# Reshaping a nanobody against Ferredoxin-2

The target was Ferredoxin-2 from Equisetum arvense: AYKVTLKTPDGDITFDVEPGERLIDIGSEKADLPLSCQAGACSTCLGKIVSGTVDQSEGSFLDDEQIEQGYVLTCIAIPESDVVIETHKEDEL

The starting nanobody, numbered sequentially along its chain, was: EVQLVESGGGLVQPGGSLTLSCAASGSDFRRYNMAWYRQAPGKKRELVAGIYIDGGPVYMDSVKGRFTISRDNAKNSVYLQMNSLRAEDTAVYYCAANEVGRRSYMYWGQGTLVTVSS

The predicted pose of the binder on its target:
Amino acid sequence: AYKVTLKTPDGDITFDVEPGERLIDIGSEKADLPLSCQAGACSTCLGKIVSGTVDQSEGSFLDDEQIEQGYVLTCIAIPESDVVIETHKEDEL
Amino acid sequence: EVQLVESGGGLVQPGGSLTLSCAASGSDFRRYNMAWYRQAPGKKRELVAGIYIDGGPVYMDSVKGRFTISRDNAKNSVYLQMNSLRAEDTAVYYCAANEVGRRSYMYWGQGTLVTVSS
Repeated sequence: AYKVTLKTPDGDITFDVEPGERLIDIGSEKADLPLSCQAGACSTCLGKIVSGTVDQSEGSFLDDEQIEQGYVLTCIAIPESDVVIETHKEDEL
Repeated sequence: EVQLVESGGGLVQPGGSLTLSCAASGSDFRRYNMAWYRQAPGKKRELVAGIYIDGGPVYMDSVKGRFTISRDNAKNSVYLQMNSLRAEDTAVYYCAANEVGRRSYMYWGQGTLVTVSS
């Protein structure tokens, strides 16, 4: 399992995610996270990766430059390592 | 491929300060988010602080207000200024570089030991 930490405006939450699972499926049980389409086609779930690796290849909303800056669609992100992500970043776009 | 070498670790008394350095080579440093992690005996490695490509720092709660992360792109280096050190800060500290993409990669240094003891 990978340890995921979400740094939210209301505090940090930490939980385990099994390889291949989306982090949002567990994270949304632990905190009130912004969600809408849940398919990577909108920016409601936007976060920014502080450190760690995810697979976000299912998403279509972000362009390559946004991804290289560290932006991630948390609703479709699958961790590939322990990861720390800042959430609630939609307003940065 | 980026290679990372940490330095600056040592023995320090509680309340003391140390500066850790991490020198990067072999690749364009400016394309990486950088981070410091630490691993205390018997514990899992944990993030301490990160710094985005644009220089924005993020701190984990356990170190916020005591540690400062910075980067110098001209010297291909990242630094961790550690103040007000406590016994629980004793760990091997690792520098990490994160290449973020649709699939991300992490690169790690070999670590530098920091011991906080009377």

All the structures and binding effects here were computed, and only experiments could confirm them.

## CDR3 and the target's helix

The first candidate made three substitutions in the binder's CDR3 loop: Val100Ala, Gly101Ser and Tyr105Thr. Val100 had rested against the target's Ile67 and Gly70, while Gly101 had only brushed target Gln56 and Ile67, and Tyr105 had grazed target Thr53.

Together they were predicted to be slightly helpful, and this became the incumbent, the design to build on and to beat. Ala100 lay against Glu68 in the target's helix, and the other two new residues stayed peripheral. Binder Asn98 and Ser104 gained hydrogen bonds to target Ser51 and the Val54 backbone, while binder Asn33 switched its bond from the backbone of target Ile49 to that of Gln69. Perhaps the loop had settled better, but no single substitution could take the credit.

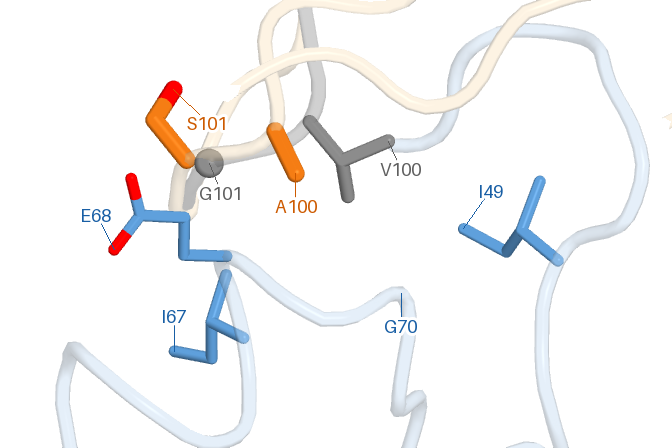
Val100Ala and Gly101Ser are shown with old side chains in gray, new ones in orange, and target Ile49, Ile67, Glu68 and Gly70 in blue. Throughout, dashed lines are the polar contacts of just the one model drawn; a bond that most other predictions lack is treated as absent in the text.

Next came Glu99Arg, at a CDR3 position with no lasting contact to the target. This charge reversal was predicted to be harmless, and the incumbent stayed. Arg99 formed a salt bridge with target Glu68, but binder Asn33 lost its hydrogen bond and binder Tyr52 shifted its packing from target Glu86 to Ile49. The gains and losses may have cancelled.

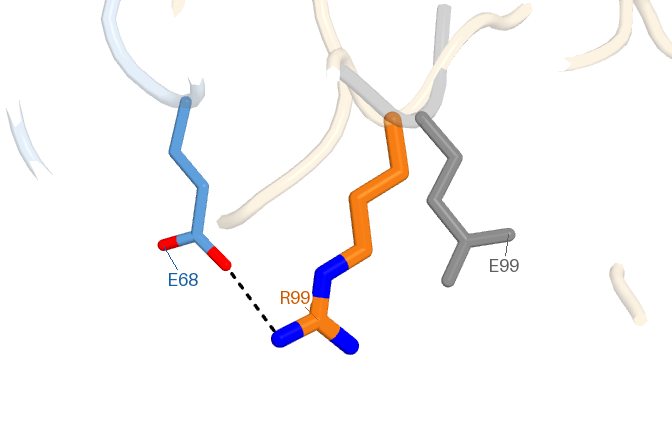
Glu99Arg is shown with target Glu68.

## Where CDR1 and CDR3 met the strand and helix

Asn98Leu replaced a CDR3 side chain that had hydrogen-bonded to target Ser51 and the backbone of Gly52. The result was a slightly better predicted binder, and the new incumbent. Leu98 nestled against Ile49 in a target strand, and binder Ile53 came into contact with target Glu68. Why would giving up hydrogen bonds help? Polar groups must shed water before they pair, so a hydrophobic contact was plausibly the better bargain here.

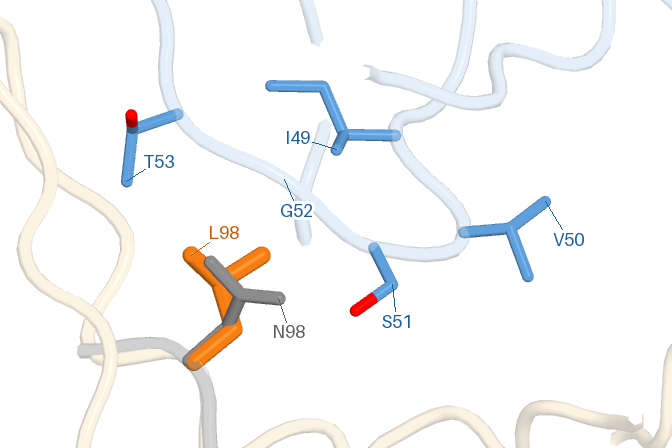
Asn98Leu appears beside the target stretch from Ile49 to Thr53.

The following candidate combined Asn33Leu in CDR1 with Leu98Asn and Arg103Ser in CDR3. On the target, Asn33 had bonded to the Gln69 backbone, Leu98 had covered Ile49, and Arg103 had formed salt bridges with Asp55 and Glu80.

It was neither a better nor a poorer predicted binder, and was set aside. Leu33 took over the contact with target Ile49, and Asn98 bonded again to the target's Gly52 backbone. Ser103 hardly reached the target, and binder Arg31 and Lys44 also lost salt bridges. One reading was that either leucine could cover Ile49, although the combination hid the individual effects.

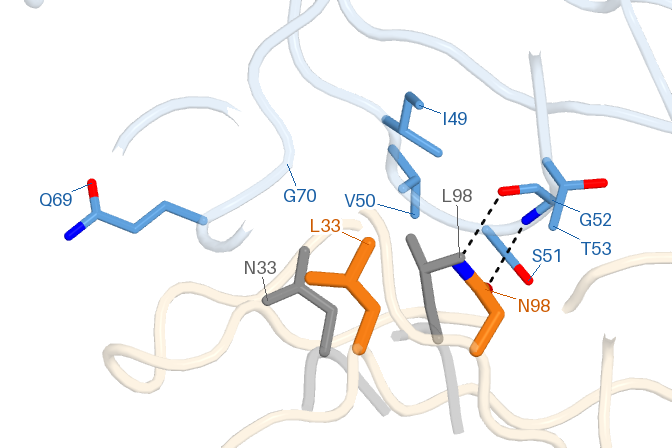
Leu98Asn and Asn33Leu are drawn with target Ile49 through Thr53, Gln69 and Gly70.

Arg31Asn removed the CDR1 arginine that had formed a salt bridge with target Glu68. The substitution was predicted to be harmless, though it was not kept. Asn31 only skimmed the glutamate, which suggested that the bridge had been worth little, as is common for charge pairs exposed to water.

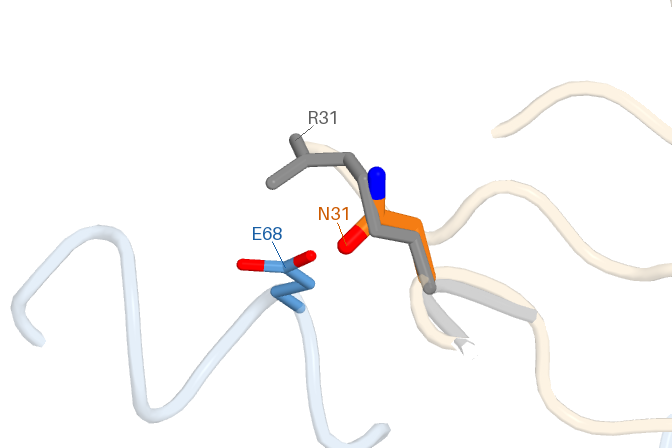
Arg31Asn is shown near target Glu68.

Arg31His took away the same salt bridge with a different side chain. This gave an equally good predicted binder, leaving the incumbent in place. His31 lay against target Glu68 and hydrogen-bonded to it. Since arginine, asparagine and histidine fared alike, binder position 31 seemed undemanding.

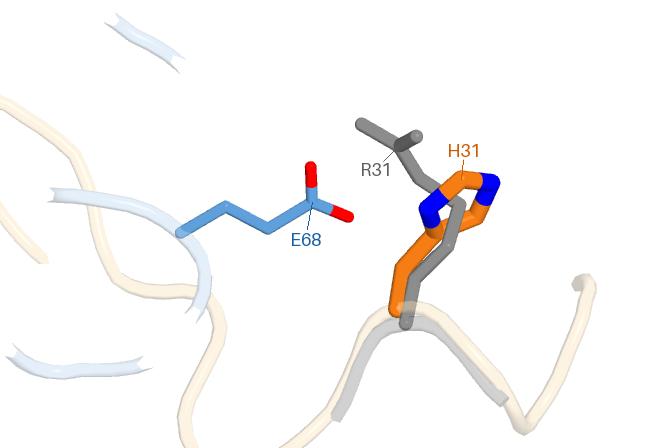
Arg31His is drawn alongside target Glu68.

Back in CDR3, Leu98Ser put a small polar residue where leucine had leaned on target Ile49. It was predicted to be harmful and was dropped. Ser98 found no stable partner. Binder Ala100 gained contact with target Ile67, but binder Arg31 and Ile53 let go of target Glu68, and Asn33 lost its bond to target Gln69. Serine was probably too short to supply either leucine's packing or asparagine's hydrogen bonds.

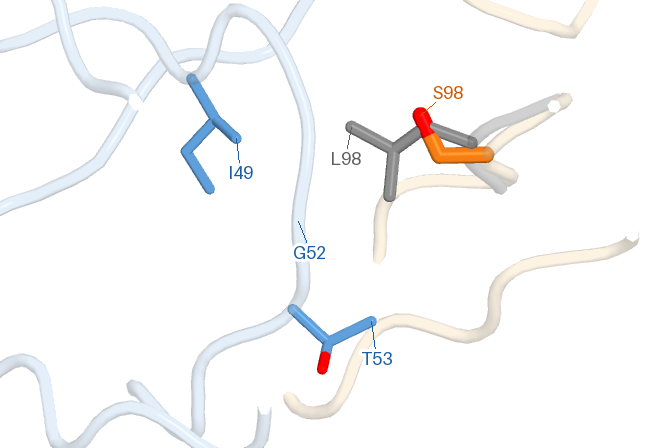
Leu98Ser appears with target Ile49, Gly52 and Thr53.

## The target's loops and strand face

Arg102Tyr changed a well-connected CDR3 residue. The arginine had paired backbone to backbone with target Gln56, touched Ser57 and Ile67, bonded to the Leu62 backbone and formed a salt bridge with Asp64.

The exchange was predicted to be harmless, and the incumbent stood. Tyr102 preserved those contacts except the salt bridge and added packing against target Gln56, while binder Met106 slipped off target Gly52. Positive charge was apparently dispensable here.

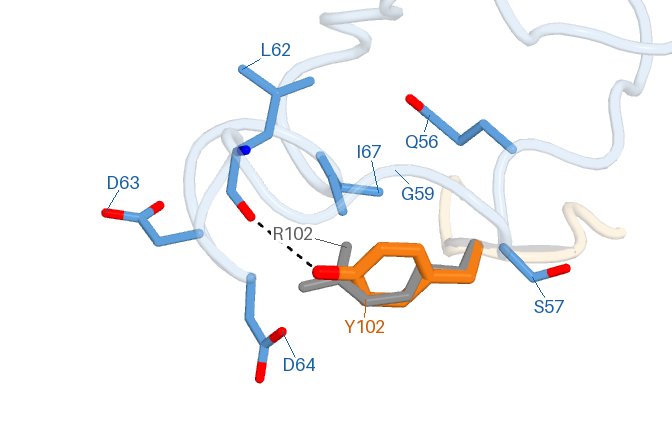
Arg102Tyr is shown among target residues including Gln56, Ser57, Leu62, Asp64 and Ile67.

Over in CDR2, Val58Phe enlarged a residue seated against target Lys7, Val50 and Glu86. This candidate was a poorer predicted binder and went no further. Phe58 kept those neighbours and reached target Val84, and binder Asp61 gained a salt bridge to target Lys7. But the binder's Tyr59 lost its backbone hydrogen bond to that lysine, while its Tyr52 and Met60 lost packing against target Glu86 and Val84. The ring seemed to make room for itself at its neighbours' expense.

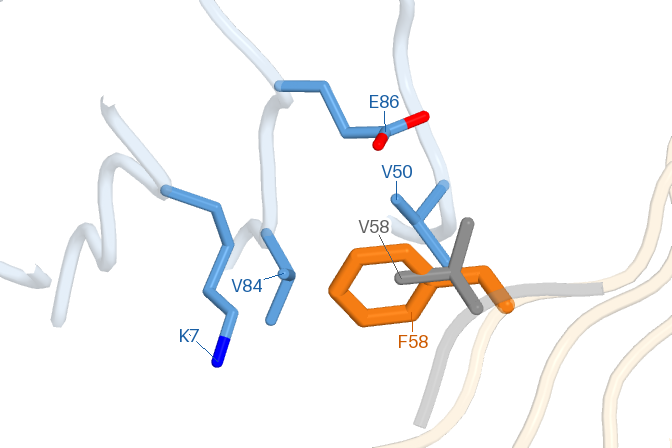
Val58Phe is drawn with target Lys7, Val50, Val84 and Glu86.

Thr105His altered a CDR3 residue that had only grazed target Thr53. Predicted binding was essentially unchanged, so threonine stayed. Histidine made the same faint contact, while binder Arg31 gained packing on target Glu68 and binder Met106 lost it on target Gly52. Position 105 probably lay too near the rim to matter much.

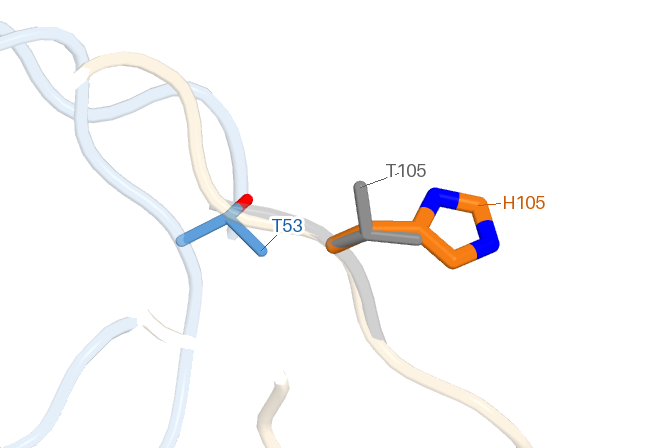
Thr105His appears next to target Thr53.

## Around target Glu68 and Ile49

Ala100Asn introduced an amide where the CDR3 alanine had rested on target Glu68. It was predicted to be harmless, without displacing the incumbent. Asn100 touched target Ile67, Glu68 and Gly70 and bonded to the Glu68 backbone. However, binder Leu47, Tyr52 and Ile53 each lost some packing, which may have offset the richer local fit.

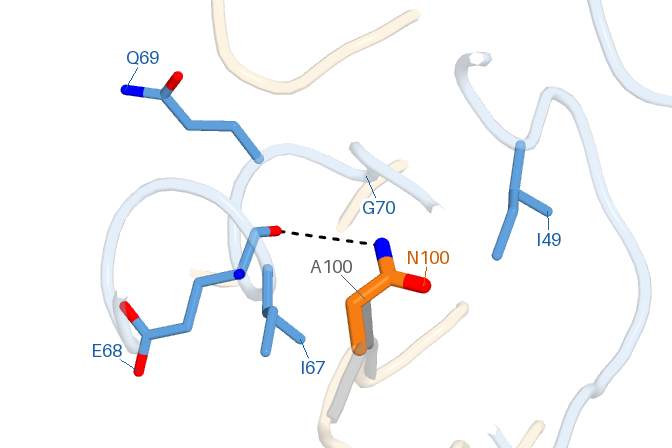
Ala100Asn is shown with target Ile49 and Ile67 through Gly70.

Leu98Trp, Ser101Arg and Ser104Tyr then enlarged three CDR3 residues at once. Leu98 had contacted target Ile49, and Ser101 had brushed target Gln56 and Ile67. Ser104 had sat against target Thr53 and hydrogen-bonded to the Val54 backbone.

The combination was predicted to be very harmful and was discarded. Yet the new side chains all found partners on the target: Trp98 met Ile49 and Ser51, Arg101 formed salt bridges with Glu65 and Glu68, and Tyr104 bonded to Glu80. What disappeared included hydrogen bonds to the target's backbone at Val54, Gln56 and Gln69. The added bulk may have lifted the loop out of its close fit, though the blame could not be assigned to one substitution.

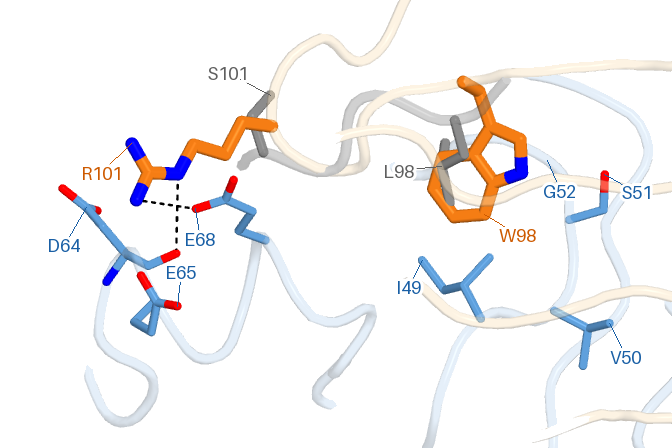
Ser101Arg and Leu98Trp are drawn with target Ile49 through Gly52, Asp64, Glu65 and Glu68.

Another candidate brought together Arg31Asn, Asn33Leu and Glu99Arg. Arg31 had paired with target Glu68, Asn33 had bonded to the target's Gln69 backbone, and Glu99 had lacked a steady partner.

This was a slightly better predicted binder, and it took over as the incumbent. All three new residues touched the target only lightly, Asn31 and Arg99 at Glu68, and Leu33 around Ile49, Val50 and the end of the helix. Binder Tyr52 gained a hydrogen bond to the target's Lys48 backbone and packing against Ile49, while binder Leu98, Ile53 and Arg102 lost some packing. The contacts did not clearly explain the gain. Still, each substitution had appeared earlier in a neutral candidate, so their value seemed to depend on their company.

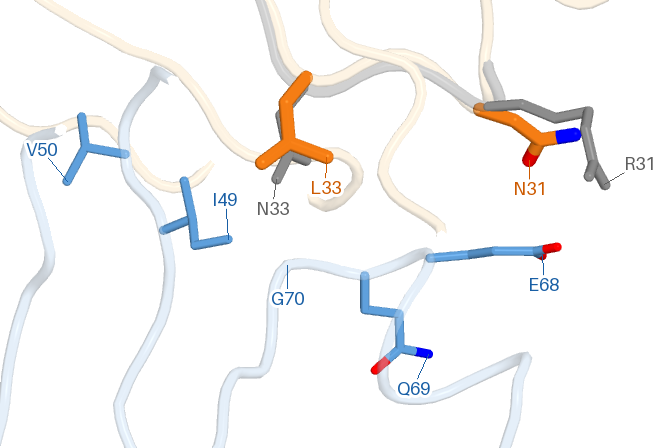
Asn33Leu and Arg31Asn appear with target Ile49, Val50, Glu68, Gln69 and Gly70.

## The middle of CDR3

Arg103Pro replaced a binder arginine that, in this incumbent, no longer held any steady contact with the target. The substitution was predicted to be slightly helpful and was carried forward. Proline made no lasting contact either. Its neighbour Arg102 gained a hydrogen bond to the target's Gln56 backbone but lost its links to target Leu62 and Asp64, and binder Lys44 lost a salt bridge to target Asp82. Proline restricts the backbone, so the benefit may have come from loop shape, which contacts alone could not establish.

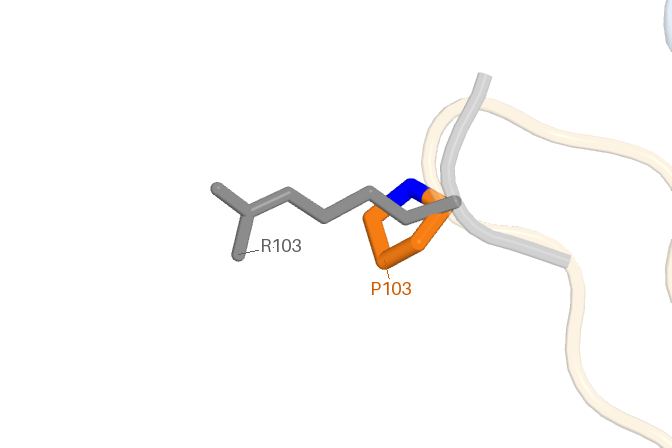
Arg103Pro is shown with no target residue close enough to be drawn.

Next door, Arg102Thr shortened the residue that had bonded to the backbones of target Gln56 and Gly59 and leaned on Ile67. The candidate was a comparable predicted binder and was not adopted. Thr102 had no stable hold on the target, while binder Lys44 recovered its salt bridge to target Asp82. Either that compensated, or the arginine's contacts had contributed less than their appearance suggested.

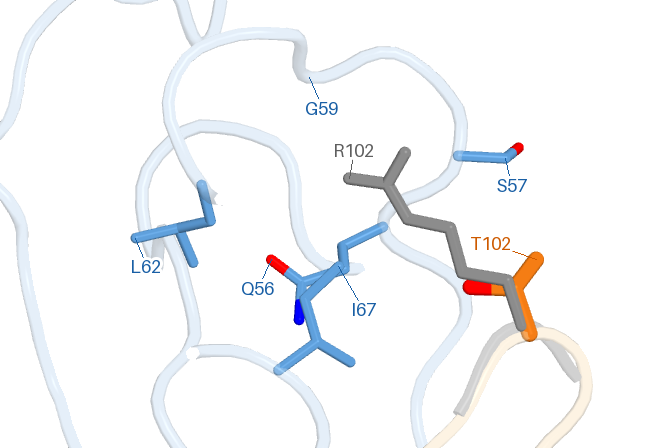
Arg102Thr is drawn with target Gln56, Ser57, Gly59, Leu62 and Ile67.

## The surface facing target Val50

Gly50Trp placed the largest side chain at a CDR2 position where the binder's glycine had just grazed target Val50. It was predicted to be severely harmful, and glycine stayed. The complex could not be modelled with confidence, so there were no new contacts to interpret. Most likely the absence of a side chain had let the target's strand come close, and tryptophan blocked that approach.

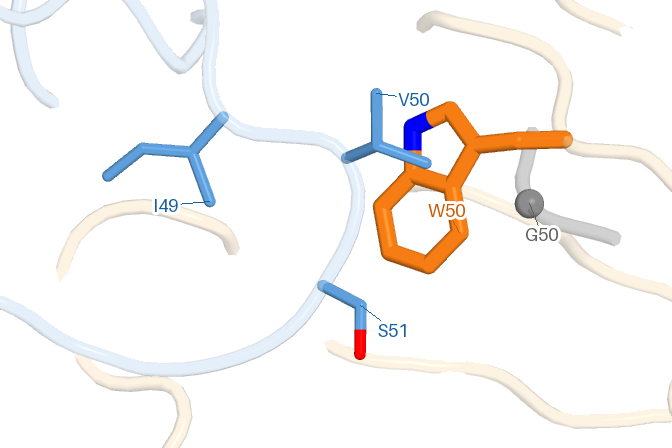
Gly50Trp appears with target Ile49, Val50 and Ser51.

Leu33Phe, Val58Leu and Ser101Met changed one residue in each CDR. Leu33 had lightly touched the target's strand and helix around Ile49 and Gln69, Val58 had sat against target Lys7, Val50 and Glu86, and Ser101 had brushed target Ile67.

A far poorer predicted binder resulted, and the incumbent remained. Again, no reliable arrangement of the two proteins emerged. All three substitutions added bulk, so crowding was a reasonable guess and agreed with Val58Phe, but the individual effects could not be separated.

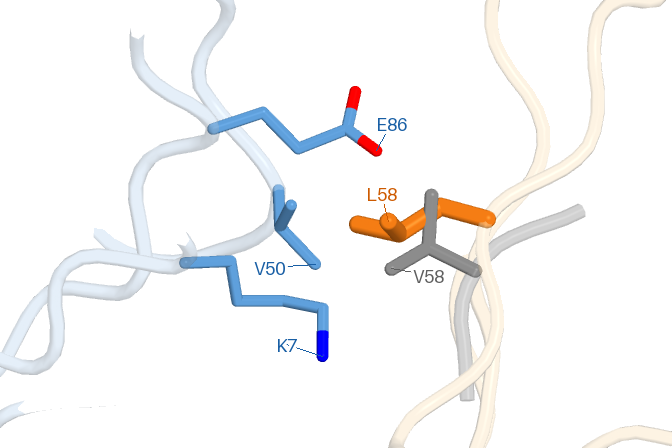
Val58Leu is shown with target Lys7, Val50 and Glu86.

## The interface as a whole

The best design overall was the incumbent established by Arg103Pro, which also carried Arg31Asn, Asn33Leu, Asn98Leu, Glu99Arg, Val100Ala, Gly101Ser and Tyr105Thr. Slight gains had added up to a far better predicted binder than the starting nanobody, with a confidently modelled interface.

Its sequence was: EVQLVESGGGLVQPGGSLTLSCAASGSDFRNYLMAWYRQAPGKKRELVAGIYIDGGPVYMDSVKGRFTISRDNAKNSVYLQMNSLRAEDTAVYYCAALRASRPSTMYWGQGTLVTVSS

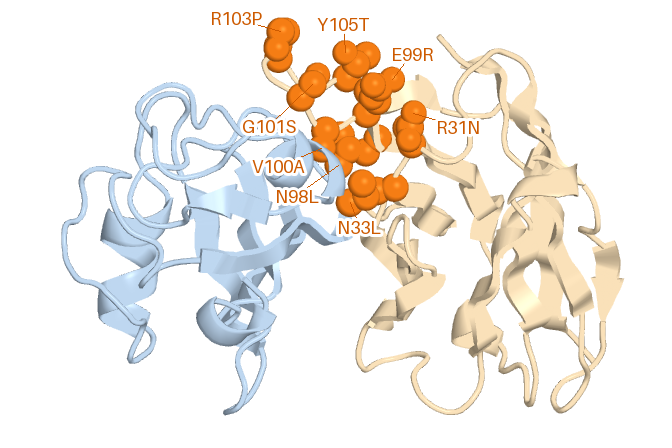
The whole final complex is shown with the target in pale blue, the binder in pale orange, and side chains that differ from the start as orange spheres.

So what did this target want? The predictions favored a close fit over its strands. Binder Tyr52 lay across target Lys48, Ile49 and Val50 and hydrogen-bonded to Glu86, while a compact Val58 met target Lys7, Val50 and Glu86. The binder's Tyr59 backbone bonded to target Lys7. From the framework, Tyr37 bonded to target Ser51, and hydrophobic Leu47 and Met60 covered target Val84. Of these binder positions only 58 was varied, so the case for the others rested on modelled contacts.

In CDR3, the predictions favored leucine at 98, proline at 103 and small residues at 101 and 104, with Ser104 and Met106 lying against the target's loop at Thr53. Ala100 rested on target Glu68, and Arg99 formed a salt bridge to it in the final model. Binder positions 31, 100, 102 and 105 tolerated different side chains, and extra salt bridges were no guarantee of better predicted binding.

The changes to avoid were serine at 98, a large ring at binder position 50 or 58, and several enlargements at once. Above all, the predictions favored side chains that fitted the available space and left their neighbours' packing and backbone hydrogen bonds intact.